User: The target is a DNA-binding HxlR family transcriptional regulator from Catenuloplanes, possibly just one domain of it: MPGVSQKMLTRTLRQLEVDGLAHRRVEPTSPPAVHYSLTALGDTLVAPLRELKRWAETHMSTIGTTR

The starting design is a 92-residue minibinder: EGTYEPTFVVEYKDNEKAKEVAKSRIKEFIDFAKIIFPDASFKVEERTENGKKVFVIYIEVKAKNKKLSRRLLKLLALMAIVFSGGEITVPQ

This is the structural model for those sequences.
Amino acid sequence: MPGVSQKMLTRTLRQLEVDGLAHRRVEPTSPPAVHYSLTALGDTLVAPLRELKRWAETHMSTIGTTR
Amino acid sequence: EGTYEPTFVVEYKDNEKAKEVAKSRIKEFIDFAKIIFPDASFKVEERTENGKKVFVIYIEVKAKNKKLSRRLLKLLALMAIVFSGGEITVPQ
């Protein structure tokens, strides 16, 4: 199967909107553009995600090399 | 053939500082996403669409697990928003 499609990402982003984590905004261009940003609740995930990234960068490359 | 649709788009203001910031943020996303999805590949193209400067991101993830799943796609979507400066655009 080729890549992650727009339909798959859109369905996922709509779920994030339902969960209260993302805000959906439609720009009335031709064709319309749909923008997704974080709600106040979603924004609370920024710091945890950045810490996870830091951990992964430090540990996953090390773990993958048996050192 | 090579007619993959873009997965998402990141708009940046038409100046070199904003372009560098956007590029750096996209690199942050890709580096992290490759750790989480080691079989994923990513392509980034610079375009001007309707007078707007954008980076276009393509993601290919080979599904090796039939339950690669809303949960993992949620994580991918959150990472895209967080590491793209807080907003992404989905074309069409």

Where do they meet?

Advisor: The binder's second helix lies across a largely hydrophobic target surface that includes Met8, Leu16, Leu38, Leu45 and Leu49. Its first helix reaches target Arg50 and Lys53, and its last strand pairs with the target strand at Val34 and Tyr36. All structures and outcomes here are computed predictions, so real binding may differ.

User: The first trial puts aspartate in place of Glu28 and lysine in place of Glu87 in the binder. What happens?

Advisor: Predicted affinity is about the same, so the starting design remains the reference, the best so far and the base for each trial. In the first helix, the shorter Asp28 keeps a salt bridge to target Lys53 but loses the one to Arg50. In a binder loop, Lys87 trades a salt bridge with target Arg25 for a like-charge encounter, yet the pair shows no clear cost.

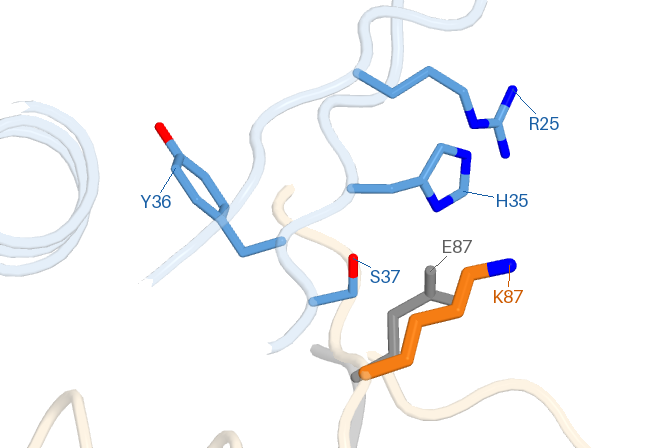
Lysine in place of Glu87 near target Arg25, His35 and Ser37, with the old side chain gray, the new one orange and target residues blue. In every panel, a dashed line is a polar contact in that particular model; the text follows the consensus of the predictions, so the two can differ.

User: What about aspartate in place of Glu5 and methionine in place of Leu78?

Advisor: The modelled interface is about as good as before, and neither replacement is kept. Either acid at binder loop position 5 only grazes target Gln6. In the second helix, Met78 preserves leucine's packing against target Leu16 and Leu45 and adds Leu38, suggesting that either hydrophobic side chain fits.

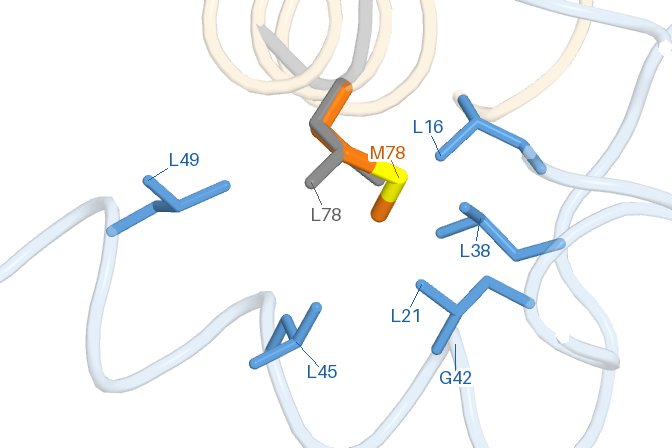
Methionine in place of Leu78, with target Leu16, Leu38 and Leu45.

User: And arginine in place of Glu5, with isoleucine in place of Leu73?

Advisor: This design is predicted to bind more tightly and becomes the reference. Binder Arg5 gains a backbone hydrogen bond with target Ser5, binder Thr7 gains one with target Gln6, and binder Tyr4 now meets target Met8. In the second helix, Ile73 touches target Met8 and Thr12 as leucine did. The binder's N-terminal segment may sit better, though neither replacement can be credited alone.

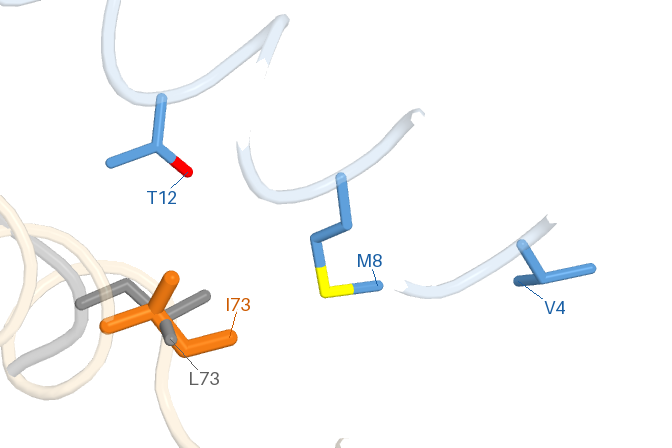
Isoleucine in place of Leu73, with target Val4, Met8 and Thr12.

User: What comes of tyrosine in place of Arg70, proline in place of Leu78 and leucine in place of Gln92?

Advisor: Predicted affinity is far lower, and all three are dropped. In the reference, Arg70 lies near target Arg11, Leu78 rests on target Leu45 and Leu49, and the terminal Gln92 touches target Val34. The variant cannot be placed reliably, so its contacts are unknown. Proline lacks the backbone hydrogen a helix needs, making it a plausible but unproven cause.

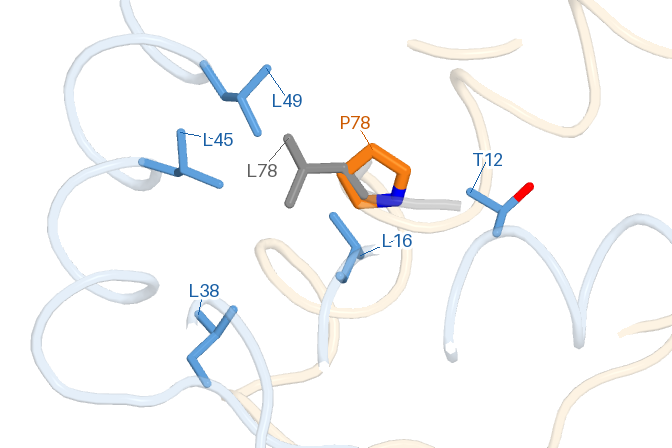
Proline in place of Leu78, with target Leu16, Leu45 and Leu49.

User: How does the binder fare with tyrosine in place of Arg5 and methionine in place of Gln92?

Advisor: It is predicted to bind much more weakly, so the reference stands. Tyr5 keeps the backbone hydrogen bond with target Ser5, and Met92 touches target Pro32 as well as Val34. Binder Tyr4 loses its packing against target Ser5, and binder Phe83 leaves target Leu49, but these shifts hardly explain so large a drop.

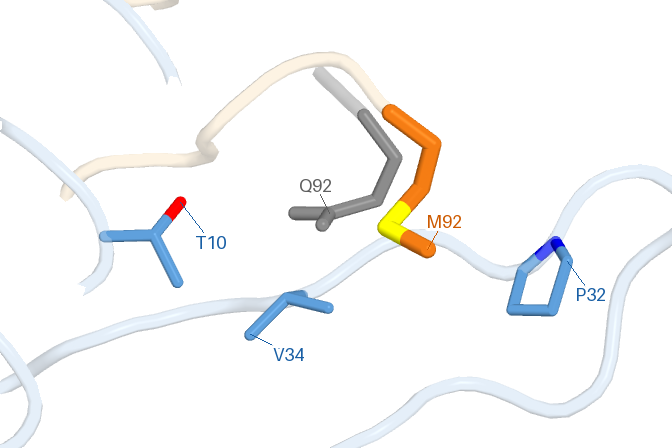
Methionine in place of Gln92, with target Thr10, Pro32 and Val34.

User: What about lysine in place of Glu28 and arginine in place of Lys74?

Advisor: The modelled interface deteriorates sharply, and both are discarded. Lys28 loses glutamate's salt bridge with target Arg50 and only brushes Lys53. In the second helix, Arg74 retains lysine's contacts with target Thr12 and Leu16 and its salt bridge to Asp19. Placing a positive charge beside a basic patch seems the likelier problem, although it is not isolated.

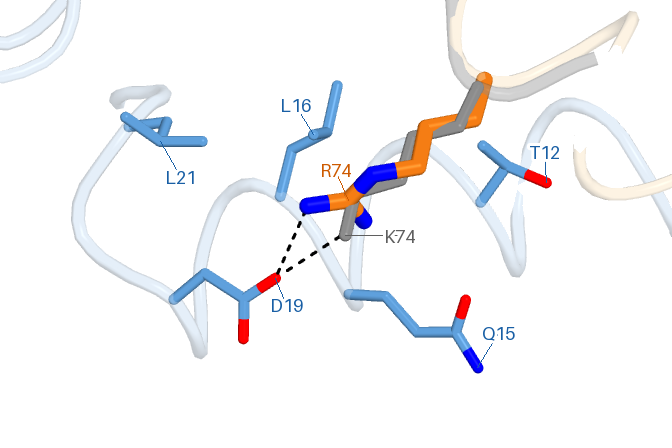
Arginine in place of Lys74, with target Thr12, Leu16 and Asp19.

User: Next are arginine in place of Lys52, glutamate in place of Arg70 and leucine in place of Ile81. What follows?

Advisor: Together they are expected to enhance affinity, and all three enter the reference. In the second helix, Glu70 turns a like-charge encounter with target Arg11 into a salt bridge and also touches Met8. Binder Arg52, on a strand, keeps the salt bridge to target Glu27, while Leu81 keeps the second helix against target Leu13, Tyr36, Ser37 and Leu38. The charge reversal is the most evident explanation, but the other replacements may contribute.

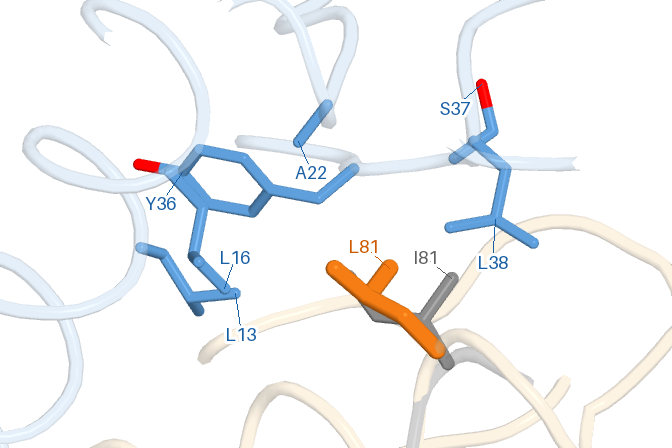
Leucine in place of Ile81, with target Leu13, Tyr36, Ser37 and Leu38.

User: And isoleucine in place of Thr7, with serine in place of Asn65?

Advisor: Predicted affinity is lower, so neither stays. On its strand, Ile7 keeps the backbone hydrogen bond with target Gln6, and loop position 65 has no lasting target contact either way. Packing is lost between binder Pro6 and target Leu9, and between binder Leu81 and target Leu13, so the cost may be indirect.

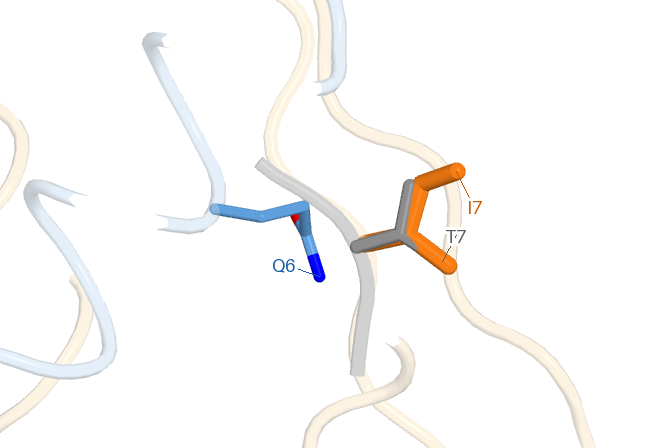
Isoleucine in place of Thr7, with target Gln6.

User: What does glutamate in place of Lys66 do?

Advisor: It leaves predicted affinity essentially level and is not kept. Both side chains lie against target Met8 from the second helix, which suggests that charge matters little here.

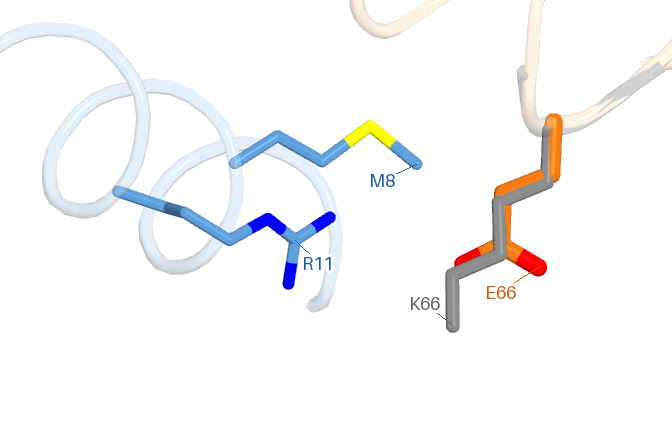
Glutamate in place of Lys66, with target Met8 and Arg11.

User: And alanine in place of Ser69?

Advisor: The modelled interface improves, and Ala69 joins the reference. This second-helix position touches target Met8 before and after, so no new contact accounts for the gain. Alanine favors helices more than serine does and offers methionine a nonpolar surface, and either property could help.

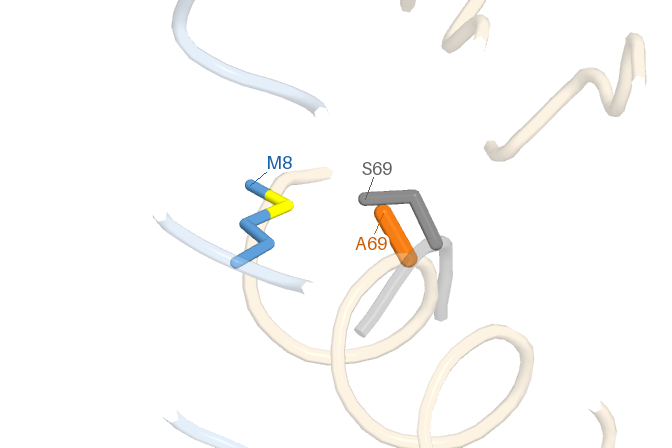
Alanine in place of Ser69, with target Met8.

User: What about glutamate in place of Leu68 and lysine in place of Glu87?

Advisor: The pair is expected to reduce affinity and is dropped. Lys87 gives up the salt bridge to target Arg25 and the packing against His35, touching Ser37 instead. Binder position 68, in the second helix, has no stable target contact with either residue. Since Lys87 is tolerated in the first trial, losing Leu68 may unsettle the binder itself.

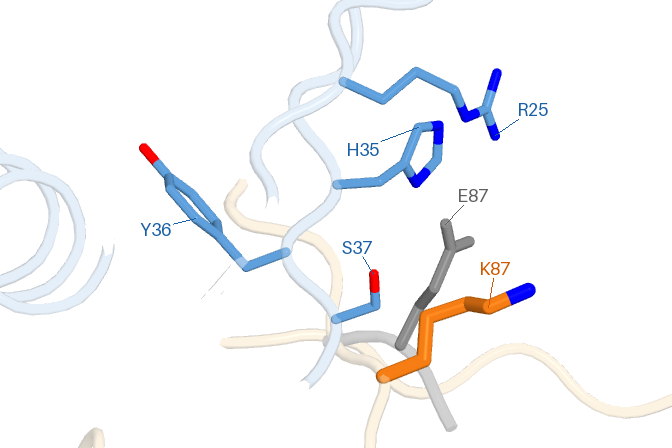
Lysine in place of Glu87, with target Arg25, His35 and Ser37.

User: How about isoleucine in place of Val90?

Advisor: Predicted binding hardly changes, and valine stays. On the binder's last strand, Ile90 keeps the backbone pairing with target Val34 and the packing against Leu9 and Tyr36. Its extra carbon brings target Leu13 within reach, without evident benefit.

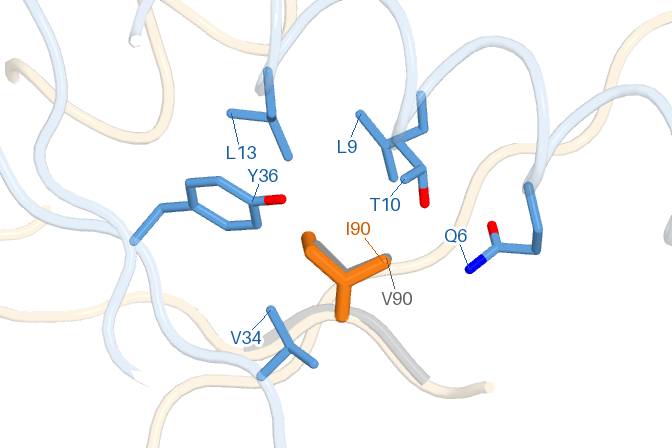
Isoleucine in place of Val90, with target Leu9, Leu13, Val34 and Tyr36.

User: What happens with aspartate in place of Glu28 on its own?

Advisor: Expected affinity is similar, so the reference holds. Here Glu28 forms a salt bridge with target Arg50, whereas Asp28 bridges to both Arg50 and Lys53. Either acid appears to suit this basic patch.

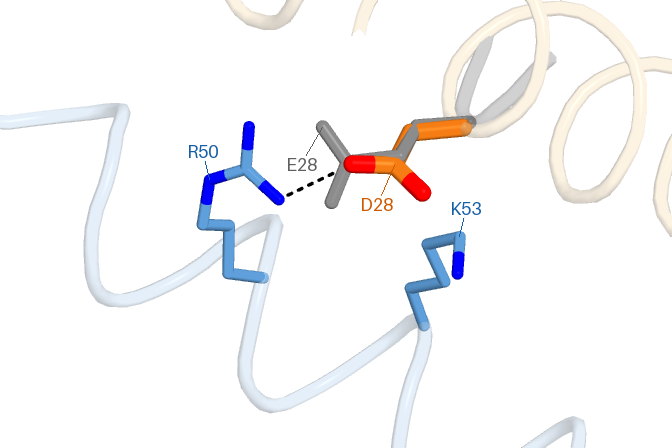
Aspartate in place of Glu28, with target Arg50 and Lys53.

User: And asparagine in place of Ser84, with lysine in place of Glu87?

Advisor: The modelled interface is no better or worse overall, and neither is adopted. Position 84 in the second helix makes no consistent target contact either way. Lys87 loses the bridge to target Arg25 and only skims Tyr36 and Ser37, while binder Gly86 gains a backbone hydrogen bond with target Leu38. The bridge seems dispensable, which adds to the suspicion about binder Glu68 earlier.

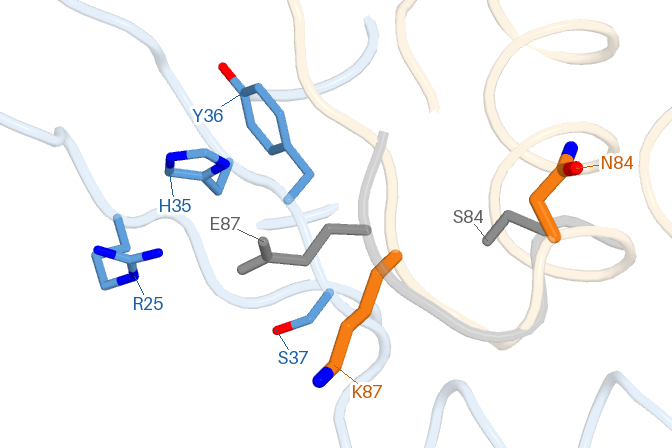
Lysine in place of Glu87 and asparagine in place of Ser84, with target Arg25, His35, Tyr36 and Ser37.

User: What does glutamate in place of Lys66 do now that the binder has Ala69?

Advisor: Again predicted affinity barely moves, and lysine stays. The contact with target Met8 survives the charge reversal.

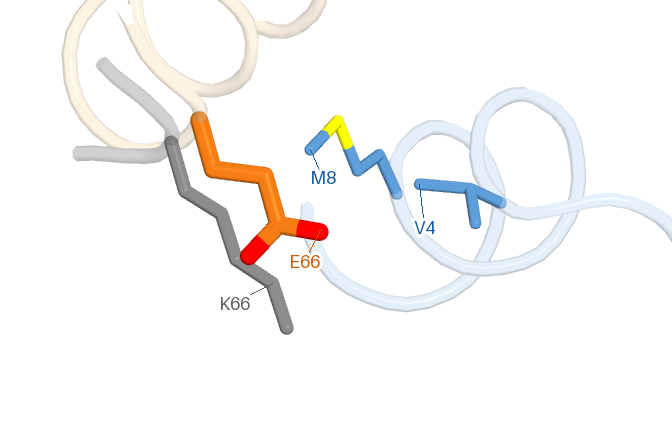
Glutamate in place of Lys66, with target Val4 and Met8.

User: Suppose leucine in place of Ile36 accompanies glutamate in place of Lys66?

Advisor: The design is predicted to bind about as tightly as the reference, which is retained. Position 36 in the first helix has no persistent target contact with either side chain, and Glu66 still rests on target Met8.

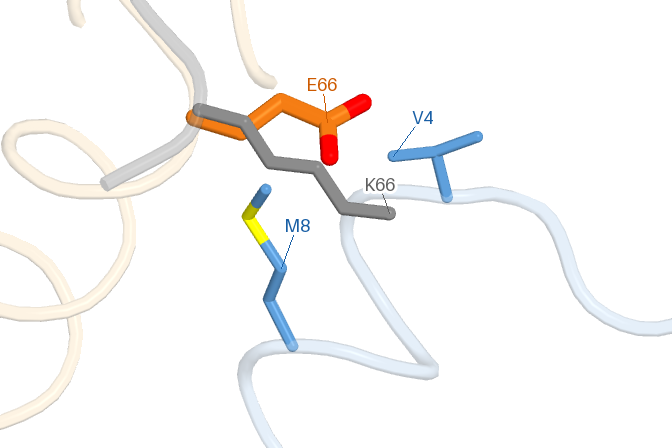
Glutamate in place of Lys66, beside target Val4 and Met8.

User: What about tyrosine in place of Phe32 and aspartate in place of Glu70?

Advisor: They are expected to reduce affinity greatly, and neither is kept. In the first helix, Phe32 lies against target Leu52 and Lys53, but Tyr32 retains only Lys53. The shorter Asp70 keeps the salt bridge to target Arg11 but no longer packs against it. Binder Lys74 also loses target Leu16 and its bridge to Asp19. The added hydroxyl, the shortened acid or both may shift the helices.

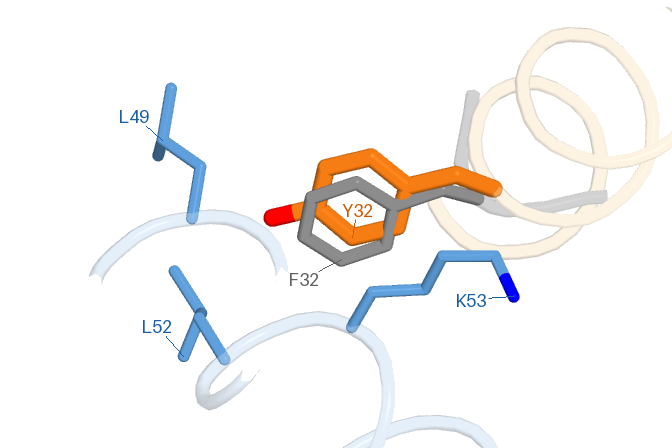
Tyrosine in place of Phe32, with target Leu49, Leu52 and Lys53.

User: Which design is best overall?

Advisor: It is the reference established by Ala69: EGTYRPTFVVEYKDNEKAKEVAKSRIKEFIDFAKIIFPDASFKVEERTENGRKVFVIYIEVKAKNKKLAERLIKLLALMALVFSGGEITVPQ

It carries Arg5, Arg52, Ala69, Glu70, Ile73 and Leu81. Its predicted affinity is far higher than the starting design's, and its interface is modelled with confidence.

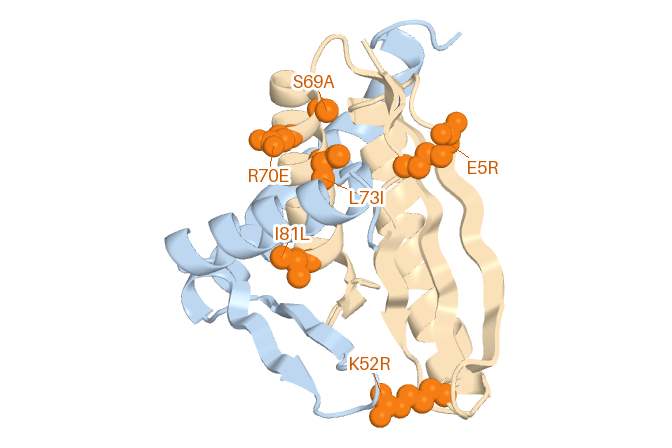
The whole final complex, with the target pale blue, the binder pale orange and side chains that differ from the start as orange spheres.

User: What does this target want from a binder?

Advisor: The predictions favor a helix with a nonpolar face: binder Ala69 and Ile73 against target Met8, Leu78 against target Leu16 and Leu45, Leu81 against target Leu13 and Leu38, and Val82 and Phe83 against target Leu49. Of the retained replacements, only Ala69 shows a benefit in isolation. From the other helix, Phe32 covers target Leu52 and Lys53.

Around that core they favor complementary charges: an acid at binder position 28 for target Arg50, glutamate at 70 for target Arg11, and basic residues at 74 and 52 for target Asp19 and Glu27. Backbone hydrogen bonds join binder positions 5 and 7 to target Ser5 and Gln6, and positions 88 and 90 to target Tyr36 and Val34. Valine or isoleucine suits binder position 90, and charge seems flexible at 66 and 87.

In the binder, the predictions argue against proline at 78, lysine at 28 and glutamate at 68, and against the pairs Tyr5 with Met92, Ile7 with Ser65, and Tyr32 with Asp70. Each warning comes from combined replacements, so blame on any single residue remains an inference.